Designing a minibinder against a Streptomyces DUF4259 domain-containing protein

Target sequence: MAHWVAGQIADGSLDPAVGTHLIWADIAYDLGYPVELEPLVHCAHNLDGWEESWGVSVEELNGEAVEAAKQFLSKGSAVGAGD

Starting binder: SRKKIKKRAIEIVKELIEIYKENKDDEDSYDEFVEEVREKADELLELVEEIPDDEEELERLVRLIEHLAYYAERRKSKLFITLVRTIARRLKRL

Computed backbone of the complex, before any changes:
């Protein structure tokens, strides 16, 4: 599930705010917050309730979420292979 | 009043930041810190019941608040601080 959601974030099929929220709210909680998902959960909290007054652009936060998703996908084989 | 309740809720959020900073690196006090987080989160949950007019907004805020102790228990420092700031931003918007 997390791999599938991260893939949709990375390829632009899913809005990063929606995808990272799903990872935080439904996936990370059920898995006990594995360290591999923490960057995506961090993105979920930063995107949650974002406003222009924060001084950080939503485009920058979205870009960080896309990069976090790509990193998760690339690490999936490395982390899974080690165990 | 709603205004006073909101002000107290924001004060609790600031207190969470302070006790975290004081205790995050102290193994001897960490269990007491987690218990304090639980107590403050419970108070915050009671307060937010009276702030949002929108049931969906209330549900989102409650879910965020419920994660405070969860992150503290697991020593997720970065997630805890980010979560507290997110809760603060939502409260100020209300």
């Amino acid at each position: 599930m997390a791999h599938w959601v991260a893939g949709q974030i990375a390829d632009g099929s899913l809005d990063p705010a929606v995808g990272t929220h799903l990872i935080w709210a439904d996936i990370a909680y059920d898995l006990g917050y594995p360290v591999e998902l923490e960057p995506l959960v961090h993105c979920a909290h930063n995107l949650d309730g974002w406003e222009e007054s924060w001084g950080v652009s939503v485009e920058e936060l979205n870009g960080e979420a896309v990069e976090a998703a790509k990193q998760f996908l690339s690490k999936g084989s490395a982390v899974g292979a080690g165990d | 009043s709603r205004k006073k309740i909101k002000k107290r809720a924001i004060e609790i959020v600031k207190e969470l930041i302070e006790i975290y900073k004081e205790n995050k690196d102290d193994e001897d006090s960490y269990d007491e810190f987690v218990e304090e987080v639980r107590e403050k989160a419970d108070e915050l949950l009671e307060l937010v019941e009276e702030i949002p007019d929108d049931e969906e907004e209330l549900e989102r805020l409650v879910r965020l608040i419920e994660h405070l102790a969860y992150y503290a228990e697991r020593r997720k420092s970065k997630l805890f601080i980010t979560l507290v700031r997110t809760i603060a931003r939502r409260l100020k918007r209300l």

All structures here are computer models, and the effects on binding are predicted from those models, not measured.

1. T86E. Binder Thr86, in helix 4, hydrogen-bonds to the backbone of target His45 and rests against target Asp48. The mutant comes out behind the starting design in the prediction, with no reliable binding pose. Glutamate probably brings its negative charge too close to Asp48.

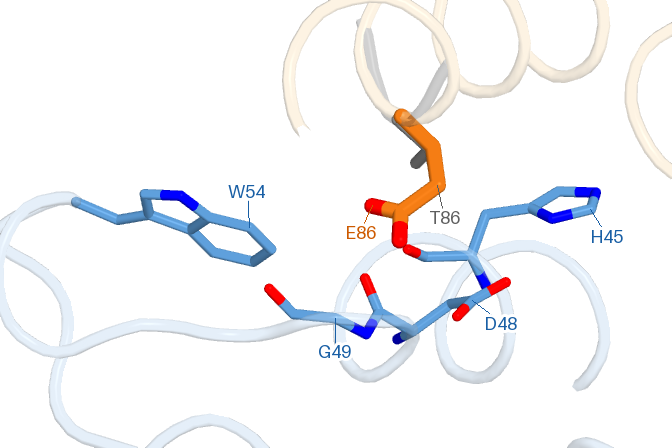
T86E laid onto the starting pose near target His45 and Asp48, with the old side chain gray, the new one orange and target residues blue. Dashes in these pictures mark polar contacts in a single prediction; the text follows the consensus of the predictions, so the two can differ.

2. T82A+T86A. Binder Thr82 hydrogen-bonds to target His42 and lies against His45, one helical turn from the Thr86 contacts with His45 and Asp48. The prediction puts this pair ahead, making it the current lead. Both alanines only graze the target, while binder Arg89 gains a hydrogen bond to the backbone of target Asn46. Smaller side chains may let helix 4 settle better, outweighing the lost threonine bonds.

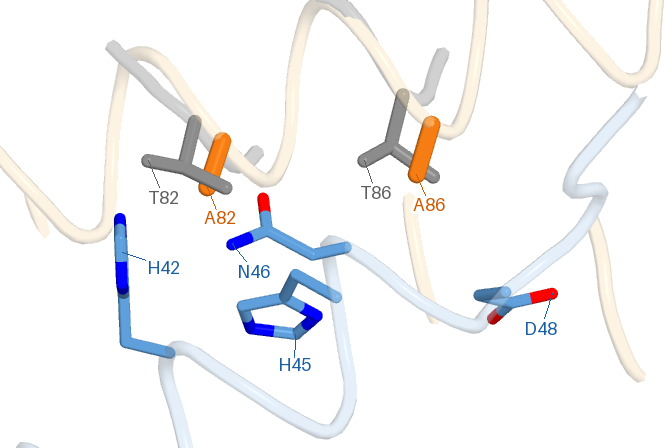
T82A+T86A beside target His42, His45, Asn46 and Asp48.

3. D53K+R63K+E66D+R93Q. Binder Arg63, in helix 3, leans on target Trp24, and binder Arg93 forms a salt bridge with target Glu51. The binder's Asp53 and Glu66 make no lasting contact. The mutant comes out ahead and takes over as lead. Lys63 keeps target Trp24 and adds packing and a backbone hydrogen bond at Ala25. Gln93 stays against target Glu51 and bonds to the Gly49 backbone. These backbone bonds may help, though no change can be credited alone.

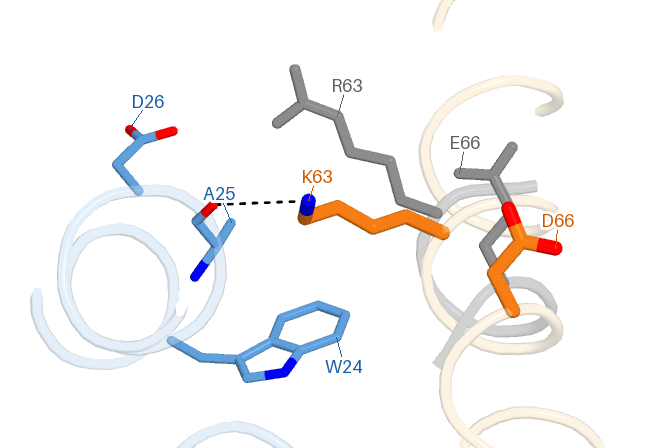
R63K and E66D near target Trp24, Ala25 and Asp26.

4. A86N+R89Y. Binder Ala86 skims target His45 and Asp48, while Arg89 bonds to the target backbone at His45, Asn46 and Asp48 and lies on Trp54. This pair falls behind the current lead in the prediction. Asn86 does bond to target His45 and Asp48, and Tyr89 covers Gly49, Trp50 and Glu51, but arginine's backbone bonds are gone. Tyrosine probably cannot replace a guanidinium group, which can serve several carbonyl oxygens at once.

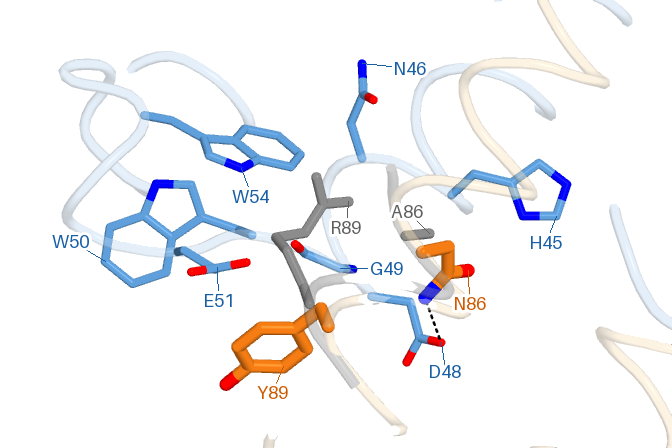
A86N+R89Y along the target stretch from His45 to Trp54.

5. Y70Q+A86P+R89W. Binder Tyr70, in helix 3, sits against target Tyr33, Ala86 brushes His45 and Asp48, and Arg89 holds the nearby target backbone. The mutant lands far behind, and the model cannot place it convincingly. Proline may distort helix 4, but losing aromatic packing and arginine's hydrogen bonds could matter as much.

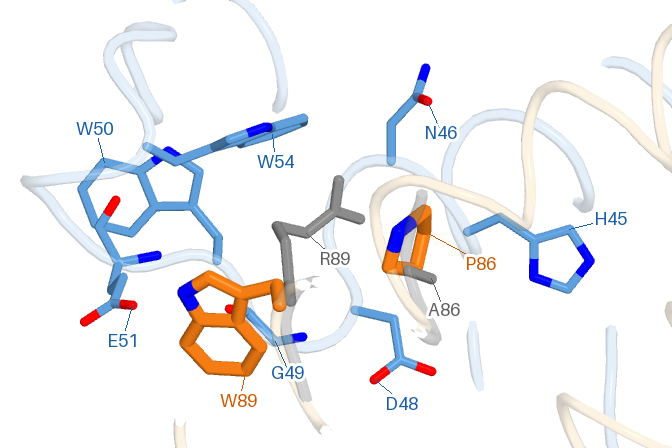
A86P and R89W laid onto the lead's pose near target His45, Asp48 and Trp54.

6. R60V+V84A. Binder Arg60, in helix 3, touches target His21 and pairs with the charge of Asp48. Binder Val84 has no regular target contact. In the prediction the pair comes out far behind, without a trustworthy pose. The salt bridge is lost, and trimming Val84 could loosen the binder's own packing, but this mutant cannot separate the two effects.

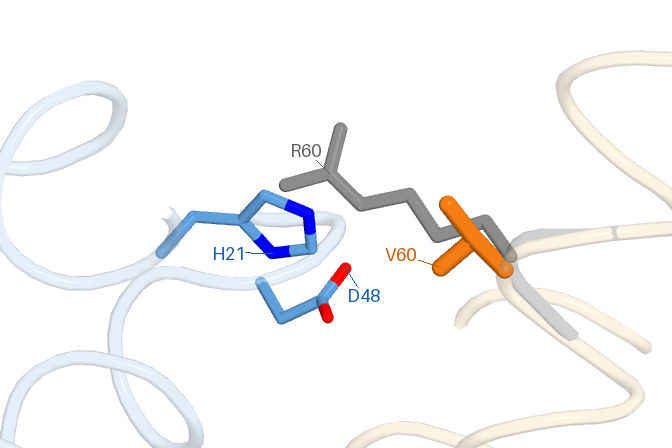
R60V laid onto the lead's pose beside target His21 and Asp48.

7. Y71A+L83T. Binder Tyr71 hydrogen-bonds to target Trp24 and His45, and both it and binder Leu83 press against His45. The result is far behind the current lead, with no dependable pose. Removing the tyrosine ring and putting a polar residue nearby probably leaves that histidine poorly covered.

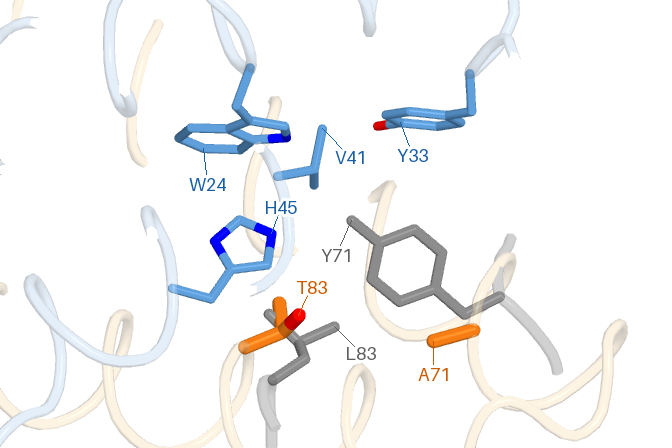
Y71A+L83T among target Trp24, Tyr33, Val41 and His45.

8. K63I+L79N+A82Q+R89S. Binder Lys63 engages target Trp24 and Ala25, and Leu79 nestles among Glu38, Val41 and His42. Binder Ala82 lies lightly by target His42, His45 and Asn46, and Arg89 bonds to the target backbone. The prediction leaves this mutant far behind and its placement uncertain. Backbone bonds and hydrophobic packing are given up together, so the cause cannot be narrowed down.

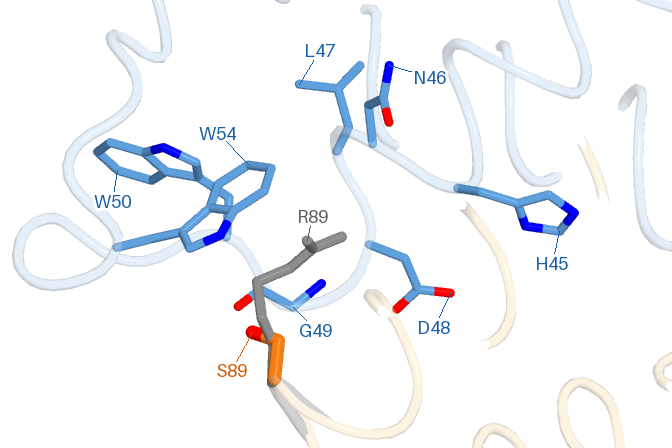
R89S laid onto the lead's pose near target His45, Asn46, Asp48 and Trp54.

9. H67W+R89Q. Binder His67, in helix 3, contacts target Trp24 and Tyr33 and hydrogen-bonds to the latter. Arg89 again supplies the backbone bonds around target Asp48. This pair also comes out far behind, yielding no credible complex. Tryptophan may be too bulky beside the target's rings, and glutamine lacks arginine's reach and charge.

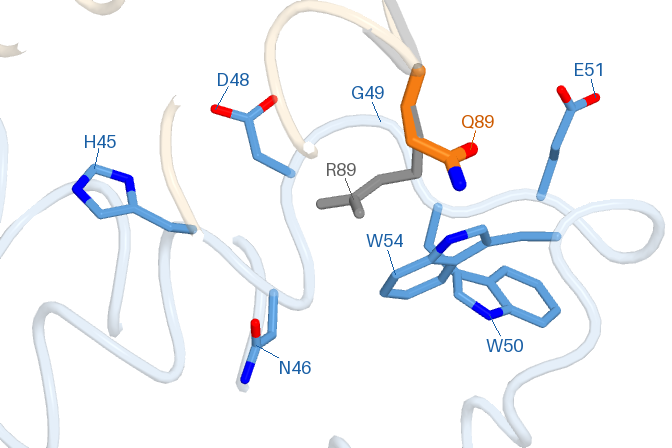
R89Q laid onto the lead's pose along the target stretch from His45 to Trp54.

10. Y20H+D54S+H67A. The binder's Tyr20 and Asp54 have no persistent target contact, while its His67 lies against target Trp24 and Tyr33, bonding to Tyr33. The mutant moves ahead in the prediction and becomes the current lead. Ala67 hardly reaches the target, but binder Tyr71 now packs on target Tyr33, giving up its bond to Trp24, and Lys63 reaches target Tyr29. Extra room may let these neighbors fit better, although the other two changes could contribute.

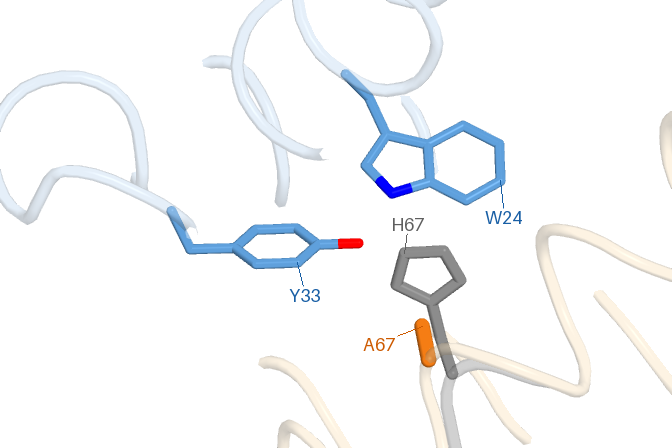
H67A beside target Trp24 and Tyr33.

11. Y70W+K78G. Binder Tyr70 now rests on target Gly32 and Tyr33 and bonds to the Gly32 backbone. Binder Lys78, in helix 4, lies against target His42. The prediction is about level, so the lead stays. Trp70 keeps the packing without the hydrogen bond, and Gly78 all but leaves His42. Either the lost contacts matter little or the changes offset each other.

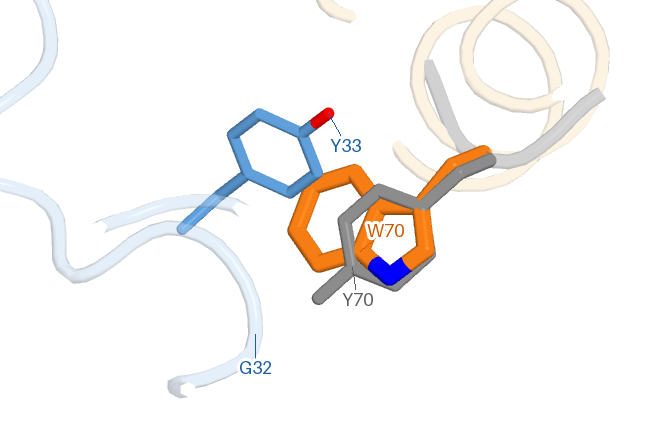
Y70W against target Gly32 and Tyr33.

12. K63M+Y71H+A82G. Binder Lys63 spans target Trp24 and Tyr29 and bonds to the Ala25 backbone. Binder Tyr71 contacts target Tyr33 and bonds to His45, which Ala82 just brushes. Far behind is where this mutant ends up, with no well-defined pose. Methionine cannot donate lysine's hydrogen bond, histidine is shorter than tyrosine, and glycine tends to weaken helices. Any of these could be responsible.

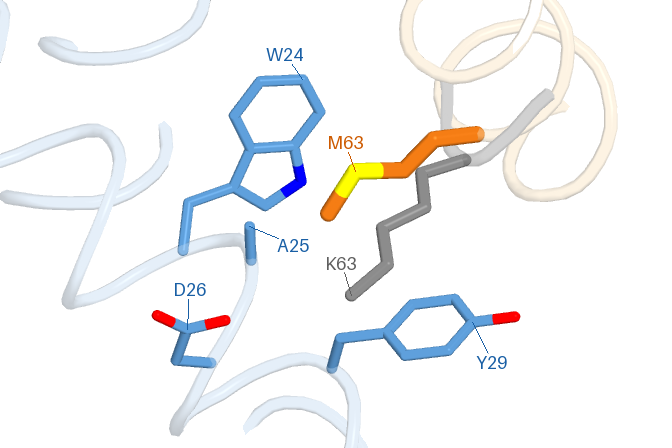
K63M near target Trp24, Ala25, Asp26 and Tyr29.

13. Y70V+L79F. Binder Tyr70 meets target Gly32 and Tyr33, and Leu79 fits against Glu38, Val41 and His42. The pair comes out behind in the prediction. Val70 retains only target Tyr33, and Phe79 misses Val41. Binder Arg74 gains backbone bonds to target Gly32 and Tyr33, while Arg89 trades those at His45 and Asn46 for one at Trp50. The larger phenylalanine may be nudging helix 4 out of position.

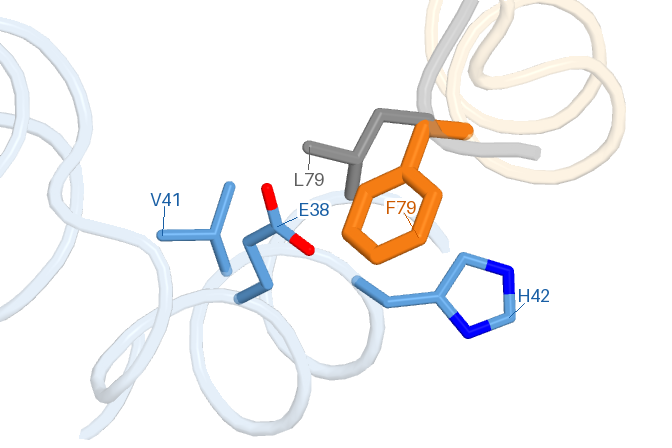
L79F beside target Glu38, Val41 and His42.

14. Y70H. Binder Tyr70 packs against target Gly32 and Tyr33, with a bond to the Gly32 backbone. On its own, this change comes out ahead and gives a new lead. His70 turns to target Tyr29, both packing and hydrogen-bonding there. A compact polar ring appears to suit this tyrosine-lined patch.

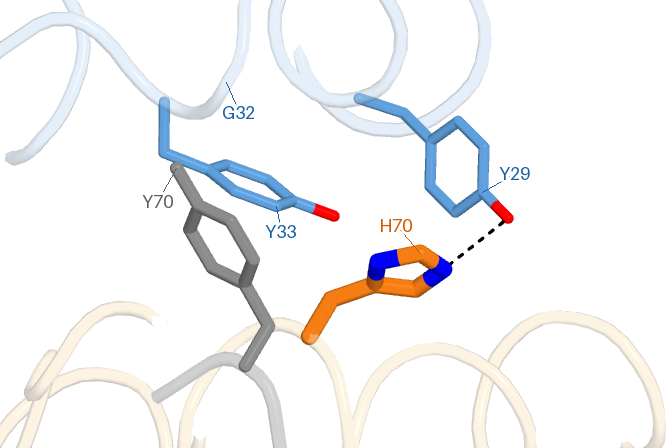
Y70H among target Tyr29, Gly32 and Tyr33.

15. R60V+L83A. Binder Arg60 contacts target His21 and forms a salt bridge with Asp48, and binder Leu83 leans on target His45. The prediction places the mutant ahead, and both changes are kept. Val60 packs against target His21 and Trp24, while Ala83 and Ala82 both meet His45, suggesting a snug fit for small side chains. Valine at 60 is thus acceptable here, so mutant 6 may have suffered from V84A or from its different background.

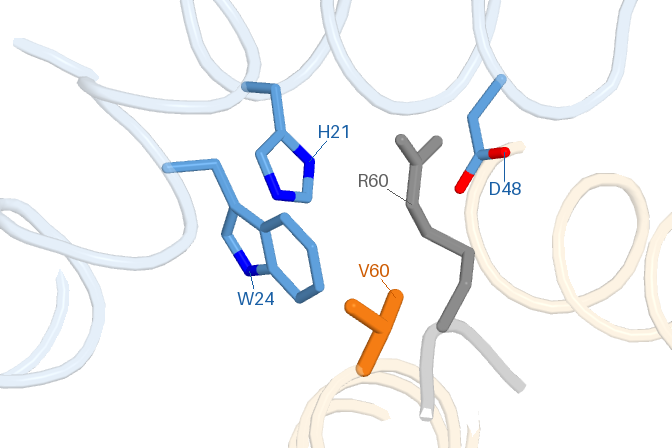
R60V near target His21, Trp24 and Asp48.

16. A67F+K76D+K78I+R89Y. Binder Ala67 grazes target Tyr33, Lys76 in the loop before helix 4 forms a salt bridge with Glu38, and Lys78 touches His42. Binder Arg89 bonds to the target backbone at Asp48 and Trp50. The mutant trails far behind in the prediction, with no reliable pose. Likely contributors are crowding at 67, an aspartate facing target Glu38, and the loss of Arg89.

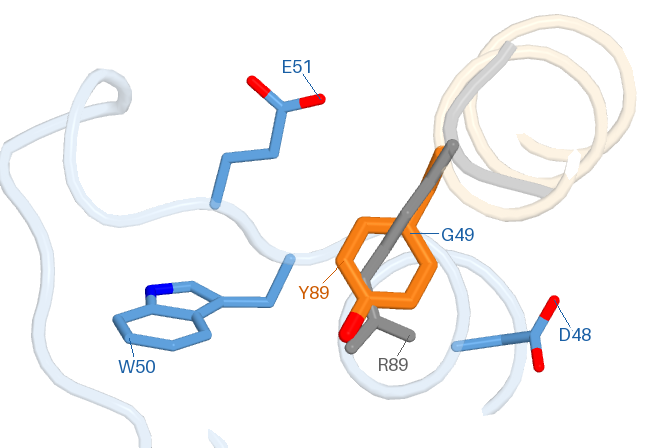
R89Y near target Asp48, Gly49, Trp50 and Glu51.

The best design is mutant 15, which carries forward the changes of mutants 2, 3, 10 and 14. It comes out far ahead of the starting binder in the prediction, with a confidently modelled interface.

Final binder: SRKKIKKRAIEIVKELIEIHKENKDDEDSYDEFVEEVREKADELLELVEEIPKSEEELEVLVKLIDALAHYAERRKSKLFIAAVRAIARRLKQL

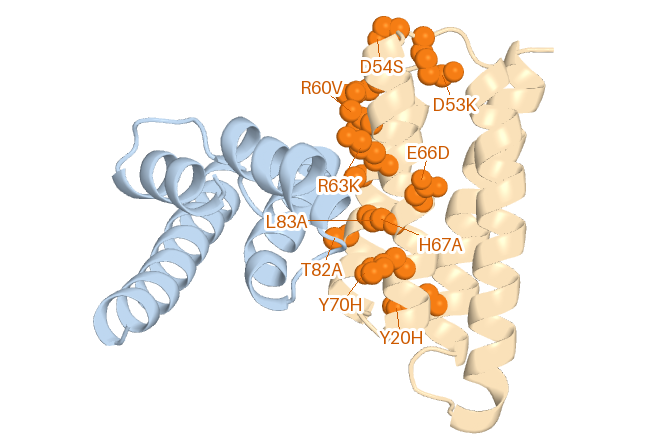
The final complex, with the target pale blue, the binder pale orange and side chains that differ from the start as orange spheres.

The predictions favor a binder whose helix 3 covers the target's aromatic residues. That means a compact hydrophobic Val60, alongside Leu64, against target Trp24, and Lys63 lying on Trp24 and Tyr29 while bonding to the Ala25 backbone. Binder position 67 does well as alanine, leaving room for Tyr71 to span target Tyr33 and His45. Histidine is preferred at 70, though its partner varies: in the final model it rests on target Tyr33, and binder Asp66 bonds to Tyr29.

On helix 4, the predictions favor Leu79 against target Val41 and His42, and alanines at 82, 83 and 86 facing His45 and Asp48. Basic residues meet the target's acids, with binder Lys76 at Glu38, Arg90 at Asp48 and Lys92 at Glu51. Binder Arg89 grips the target backbone at Asp48 and Trp50. Every mutant replacing Arg89, Tyr71, Lys63 or Leu79 falls behind, although always with other changes present. The clearest thing to avoid is an acid at binder position 86. Bulky rings at 67 or 79, and proline or glycine in the part of helix 4 facing target His45, also look unfavorable, on less direct evidence.